A binder for this site on a DUF7448 domain-containing protein has to satisfy a chemically mixed surface. Aromatic and aliphatic side chains lie among acids, an arginine and glycine-containing loops, spread over strands and a short helical stretch. Covering the nonpolar parts releases water, which is favorable, but any charged or polar group covered along with them needs a new partner.

The target sequence is MKVVEIFKGKVDYCLRFEDGSVLFSNHDRECCEHHWLDFSGLTLEDFEGLNFNLESDNFFERIQGYGIALLPTNGHPVRVPGYGGNNGYYSDQLDLILERPGMETKIYDITECQEIND

The starting design, a 93-residue helical minibinder, is GQKELLKKIEKIINKIKKERKKNPDSEILRKIFFNAKMLKFVVNQIDDEYYKYDLKTILRRLKVVEKEDPSPEAKKLIKEVKELVEEAKKLNQ

Predicted structure:
């Protein structure tokens, strides 16, 4: 499955795959804290020729303190940084969300995959 | 070496943070910051199989950002980050 678009969704940037699947991060915000994976610096050239198996949970790996690596079946990883801004009062929870057409949404805990900047 | 380069990268990251405080809505500064943080990560992983590829990717992305009509300050930051990418390439040789 190939990435065909990097676009700004409701909150921040998302990846769209050729089958209509969408990948993005989520933090259920309580106040002024902000936690996210930053797809905005990626380009479509970063994904050229790369194929991803979205049927498996192995399409990414966690990089503690940094973000994630998207793991294609056929090439180099694509690294995505994560960030958090929190005064220590609210949750740091960060989720990776994969929405696939006609399938149950997959939610992965990636709380460890961010650089916290107070 | 690697330690000296990481110190230079951290200094540039701090310069970019200062400019972002002045222009918090700048997509150009956001993209420069993204690539500077990526460079810091890549240099910390000097033995990684994709080290050279990741450096080329950072440089390619910065060339795209240069075409988006950056301010004089942003142009200076892009140039500084590109120079550090070139230093990082030499560490792996």
């Amino acid at each position: 499955m190939k990435v065909v678009e990097i676009f700004k969704g409701k909150v921040d940037y998302c990846l769209r795959f050729e089958d209509g699947s969408v990948l993005f991060s989520n933090h259920d915000r309580e106040c002024c804290e902000h936690h996210w994976l930053d797809f905005s610096g990626l380009t479509l050239e970063d994904f050229e020729g790369l194929n991803f198996n979205l049927e498996s949970d192995n399409f990414f790996e966690r990089i503690q303190g940094y973000g994630i690596a998207l793991l294609p079946t056929n090439g180099h990883p694509v690294r995505v940084p994560g960030y958090g801004g929190n005064n220590g009062y609210y949750s740091d929870q960060l989720d990776l969300i994969l929405e696939r057409p006609g399938m149950e949404t997959k939610i992965y805990d990636i709380t460890e995959c961010q650089e916290i900047n107070d | 070496g690697q330690k000296e380069l990481l110190k230079k990268i951290e200094k540039i990251i701090n310069k970019i943070k200062k400019e972002r405080k002045k222009n918090p809505d700048s997509e150009i500064l956001r993209k420069i910051f993204f690539n500077a943080k990526m460079l810091k990560f890549v240099v910390n992983q000097i033995d990684d199989e994709y080290y050279k590829y990741d450096l080329k990717t950072i440089l390619r992305r910065l060339k795209v950002v240069e075409k988006e009509d950056p301010s004089p300050e942003a142009k200076k930051l892009i140039k500084e980050v590109k120079e550090l990418v070139e230093e990082a390439k030499k560490l792996n040789q």

Every structure and binding effect described here is a computed prediction, not a measurement. Substitutions always refer to the binder, and each design is compared with its parent, the best design up to that point. The starting design faces the target with helix 2, helix 3 and the loop between them.

Given R60A and R61L, the model expects greatly diminished binding. In the parent, these helix 3 arginines face an acidic patch on the target: R60 forms salt bridges with E45 and D46 and a hydrogen bond to T43, while R61 also pairs with D46. Alanine and leucine can do none of this, and the variant cannot be placed reliably on the target. Removing both charges probably leaves the acids without partners, although the two losses cannot be separated.

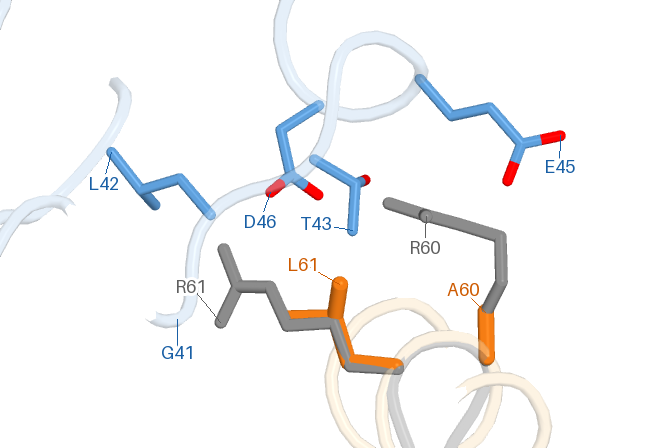
R60A and R61L laid onto the parent's pose near target T43, E45 and D46, with old side chains gray, new ones orange and target residues blue. Only one of the repeated predictions is pictured each time, with dashes for its possible hydrogen bonds; the text follows the consensus of the predictions, so the two can differ.

For F34K with Y53F, the prediction is a steep decline from the parent. F34, on helix 2, rests against target D38, G41, L42 and P81, and Y53, on helix 3, lies against target H76 and hydrogen-bonds to it. The variant has no dependable bound structure. Putting a charge in a largely nonpolar seat is a plausible cause, but losing the tyrosine hydroxyl may also contribute.

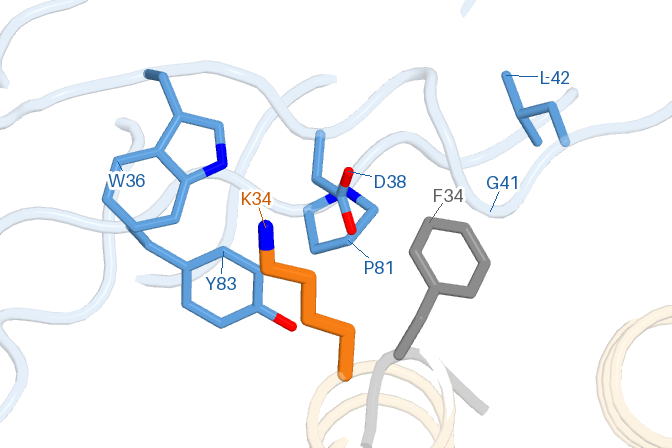
F34K among target D38, G41, L42 and P81.

Variant M38T is predicted to enhance affinity. The helix 2 methionine packs against target Y66 and R79, whereas the shorter threonine only grazes them and P81. Less contact does not readily explain a gain, though a compact side chain may let its neighbors settle more comfortably. M38T is carried forward.

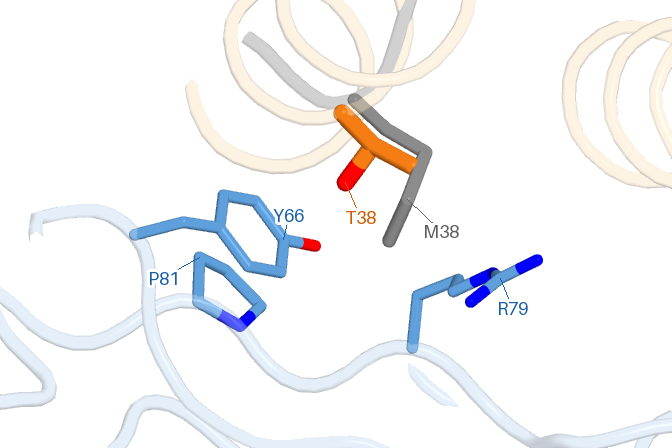
M38T beside target Y66, R79 and P81.

With R30Y, the binder is expected to underperform the parent by a wide margin. R30, on helix 2, forms salt bridges with target D12 and D38 and a hydrogen bond to S40. Tyrosine gives up the charge, and no convincing complex emerges. The ring apparently finds nothing in this design to make up for the lost ion pairs.

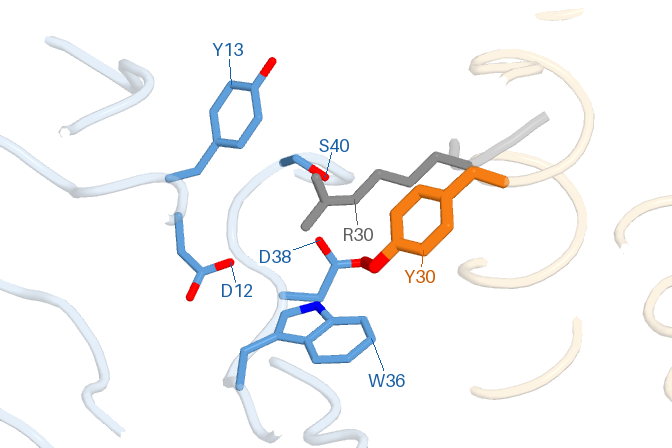
R30Y near target D12, D38 and S40.

Modelling F41Y with Y50W suggests better binding. On helix 2, Y41 keeps the phenylalanine's contacts with target I63, Y66 and R79. In the binder's loop, W50 still covers target H76 and P77 and now reaches G75, while binder K37 gains packing against target E115. A broader ring should suit a backbone that glycine leaves exposed, but either substitution could account for the gain. Both join the parent.

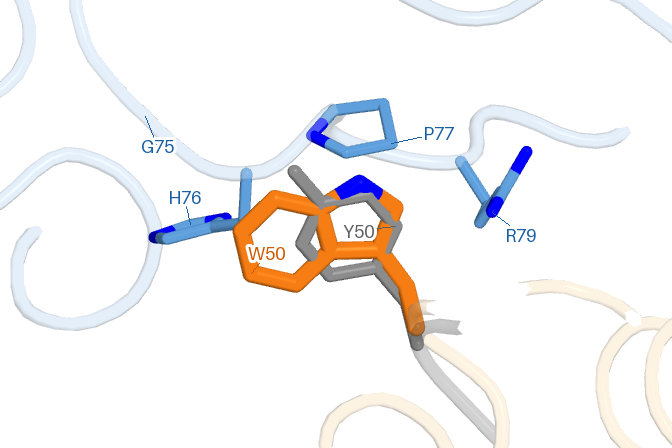
Y50W against target G75, H76 and P77.

Given F33R and K37R, both on helix 2, the model expects essentially unaltered binding. R33 lies against target Y83 as the phenylalanine does, plausibly because arginine also offers a flat face. R37 keeps the lysine's packing on Y83 and salt bridge to E115, and adds hydrogen bonds to the target backbone at G65, Y66 and G82. These bring no net benefit, and the parent stays.

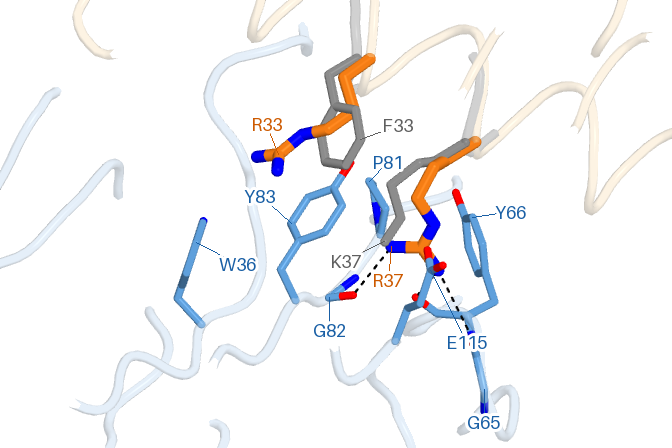
K37R and F33R near target G65, Y66, G82, Y83 and E115.

The forecast for F33S with W50Y is a decline from the parent. Serine hardly reaches target Y83, tyrosine keeps H76 and P77 but gives up G75, and binder K37 loses its packing on E115. Both substitutions shrink a side chain that covers target surface, so either or both may be responsible.

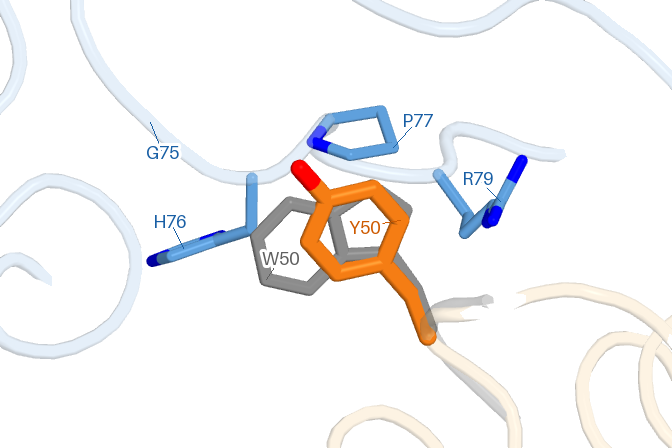
W50Y beside target G75, H76 and P77.

Variant Y41I is predicted to lower affinity. Isoleucine still meets target I63 and Y66 but trades R79 for P81. Some packing appears elsewhere, yet the hydrogen bonds from binder T38 to target Y66 and from binder R60 to target T43 disappear. A flat ring seems to fit alongside R79 better than a branched chain does, and the effects of replacing it spread across the interface.

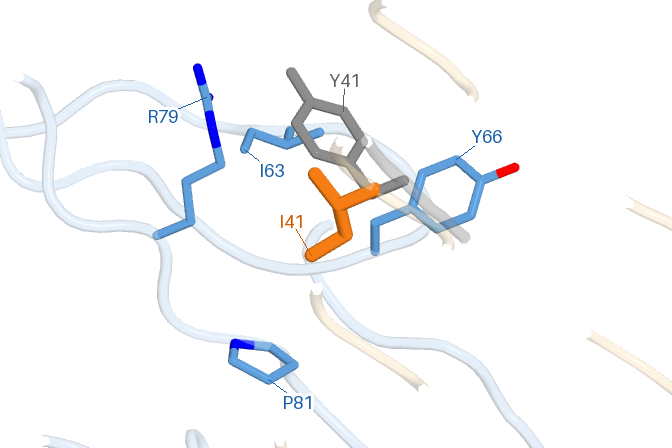
Y41I among target I63, Y66, R79 and P81.

With K37R alone, the binder is expected to perform like the parent. Arginine retains the salt bridge to target E115 and hydrogen-bonds to the backbone of Y66 and G82, but loses the lysine's packing on Y83 and E115. New hydrogen bonds replace bonds to water, so they need not be a net gain. Either basic residue appears to serve, and K37 stays.

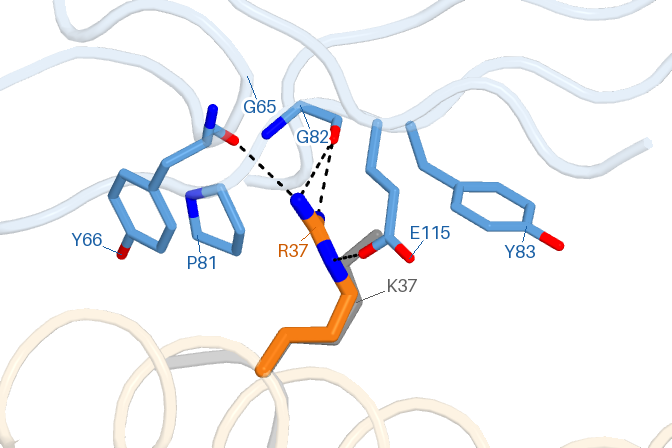
K37R near target Y66, G82, Y83 and E115.

Modelling K31L, F34S and K37R together suggests much poorer binding. On helix 2, L31 only brushes target S40 and G41, as the lysine does, and R37 again reaches E115 and the nearby backbone. S34 hydrogen-bonds to target D38 and Y83 but abandons the ring's packing on D38, G41, L42 and P81. Since K37R alone is neutral and position 31 changes little in its contacts, losing F34 is the likeliest cause, though it is not isolated.

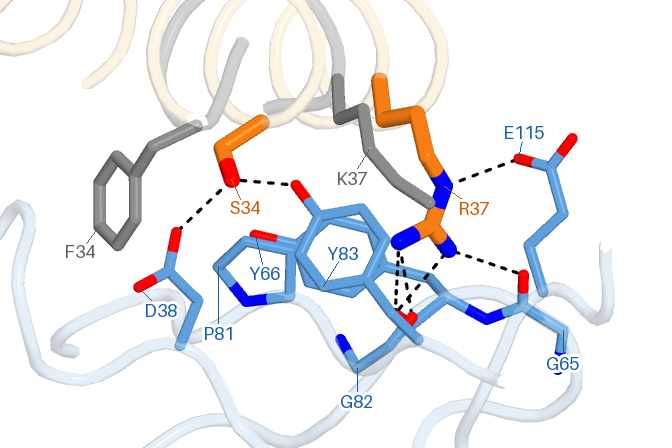
K37R and F34S near target D38, P81, Y83 and E115.

Given D54S, the model expects sharply diminished binding. D54, on helix 3, packs against target R79 and forms a salt bridge with it. Serine keeps only a hydrogen bond, and the packing of binder T38 on R79 and binder K37 on E115 also lapses. Target R79 is hemmed in by binder side chains, so it probably needs a full countercharge that a neutral hydroxyl cannot supply.

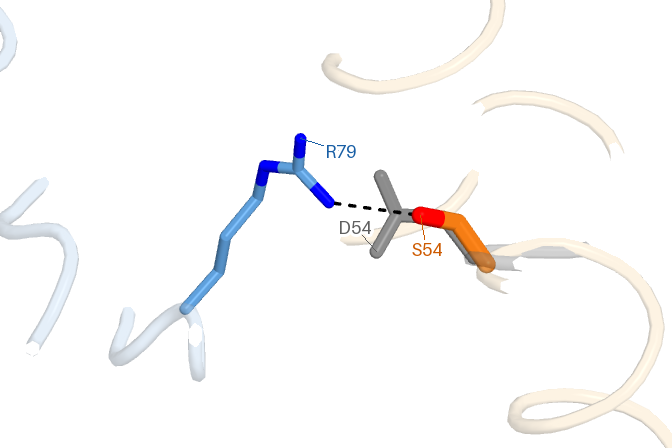
D54S facing target R79.

For R20L, R30W and R60N together, the prediction is an improvement over the parent. Position 20, on helix 1, goes from faint contact with target Y83 to no lasting contact. W30 gives up the arginine's salt bridges and packs against target W36 and Y83. N60 replaces the bridges to target E45 and D46 with a hydrogen bond to E45. Nearby, binder K31 settles against target S40 and G41, and binder F34 shifts from G41 and L42 toward W36.

Aromatic packing may be repaying the lost charge pairs. Tyrosine at position 30 fares badly, so the larger indole or the accompanying substitutions could make the difference. No single one can take the credit, and all three are carried forward.

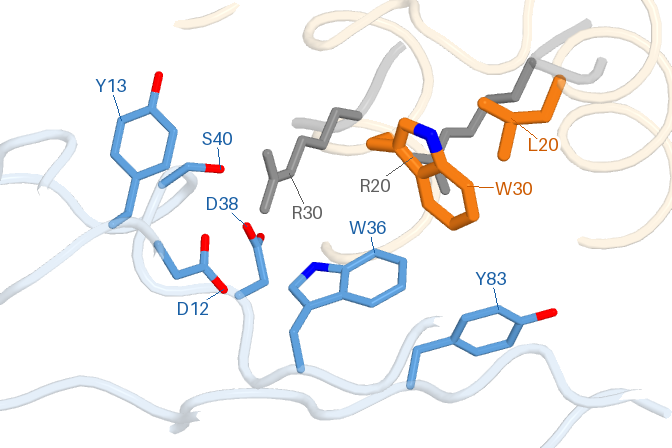
R30W and R20L, with target D12, W36, D38, S40 and Y83.

The variant combining K31M and N60R is predicted to lower affinity. Methionine loses the lysine's hold on target S40 and G41. The restored R60 packs on target E45 and bridges to D46, but the asparagine's hydrogen bond goes, as do the contacts of binder E27 with target Y13 and binder V64 with target T43. Regaining a salt bridge does not appear to offset these losses, and the cost cannot be assigned to one position.

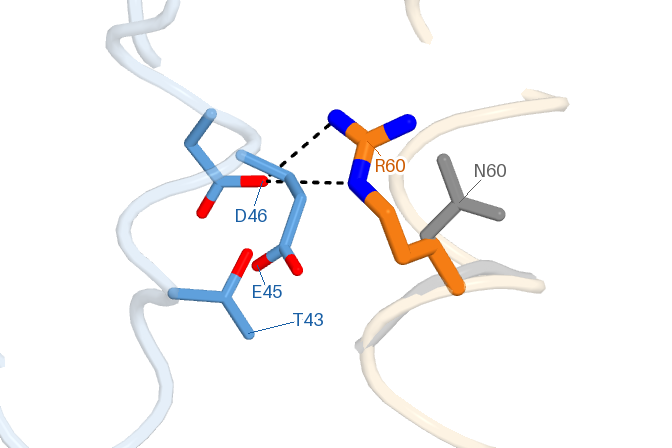
N60R near target T43, E45 and D46.

With F33D and R61L, the binder is expected to fall far short of the parent. D33 exchanges packing on target Y83 for a hydrogen bond. L61 touches target L42 but forfeits the salt bridge to D46 and a hydrogen bond to the backbone of R79, and binder K31 comes away from the target. With position 60 already neutral, D46 loses its remaining charged partner. That is a reasonable explanation, though an acid in place of a ring may also be costly.

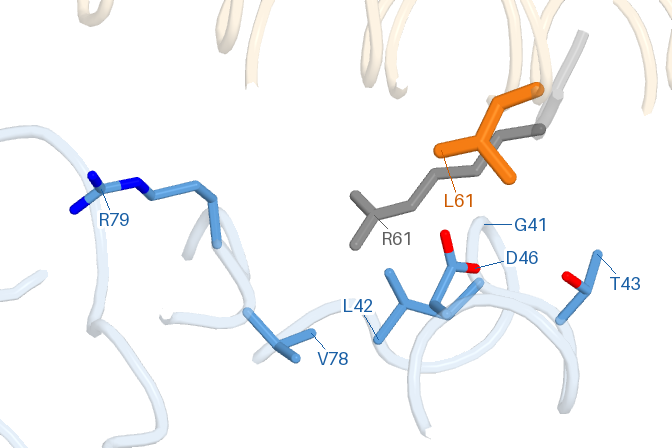
R61L near target L42, D46 and R79.

Modelling W30L with K31N suggests far poorer binding. Leucine scarcely reaches target W36 and loses Y83, while asparagine swaps packing on S40 and G41 for a hydrogen bond to S40. On helix 3, N60 and V64 lose their contacts with target E45 and T43. Leucine offers neither arginine's charge nor tryptophan's breadth, which may explain the drop, but N31 could share in it.

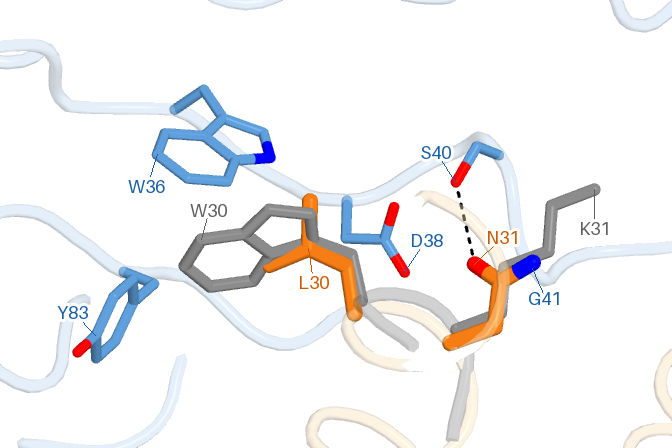
K31N and W30L near target W36, S40, G41 and Y83.

Given F34Y and D54N, the model expects greatly diminished binding. In the parent, F34 sits among target W36, D38, P81 and Y83, and D54 pairs with target R79. Both substitutions look conservative, yet the variant finds no reliable placement. Asparagine removes the same charge as D54S, which could be enough, and the added hydroxyl may also crowd the seat of F34.

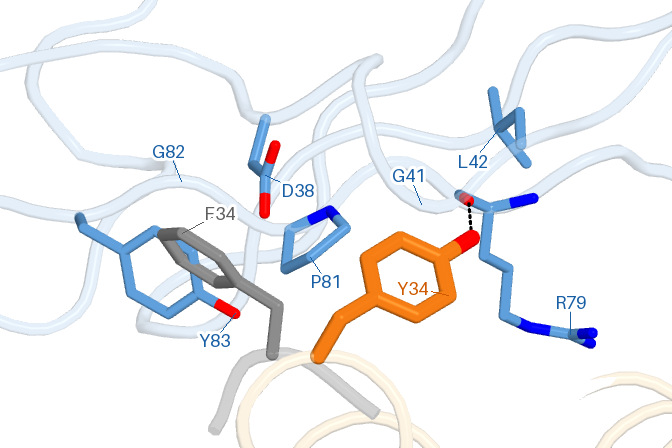
F34Y among target D38, P81 and Y83.

The best design overall carries R20L, R30W, M38T, F41Y, Y50W and R60N. It is predicted to bind far better than the starting design, with a confidently modelled interface.

Its sequence is GQKELLKKIEKIINKIKKELKKNPDSEILWKIFFNAKTLKYVVNQIDDEWYKYDLKTILNRLKVVEKEDPSPEAKKLIKEVKELVEEAKKLNQ

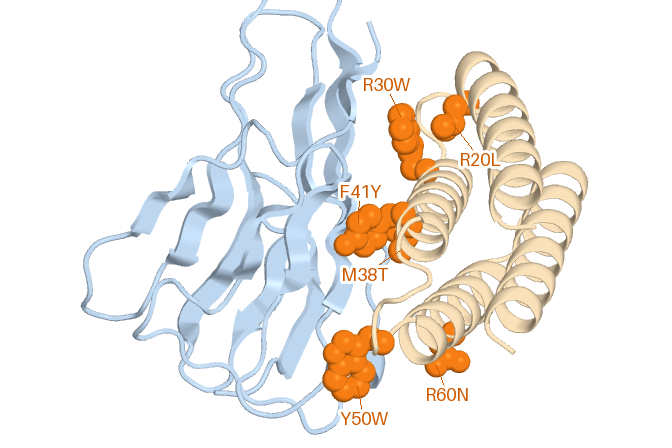
The final complex, with the target pale blue, the binder pale orange and side chains that differ from the start as orange spheres.

The predictions favor a binder that covers this target with rings and answers particular charges. On helix 2, that means W30 and F34 against target W36 and Y83, a sizeable side chain such as phenylalanine or arginine at 33, and an aromatic residue at 41 against target I63, Y66 and R79. Compact T38 suits the space beside target Y66, and K31 lies along target S40 and G41. W50 and Y53 cover the target loop around H76, although their separate contributions are untested.

Among the charges, the clearest predicted need is an acid at binder 54 opposite target R79. Arginine at 61 for target D46 is also favored, lysine or arginine at 37 suits target E115, and neutral asparagine serves at 60 in the best design. The predictions argue against shrinking the interface rings, replacing them with small polar groups, using tyrosine alone in place of R30, or leaving R79 or D46 without a charged partner, even when a new hydrogen bond is offered in exchange.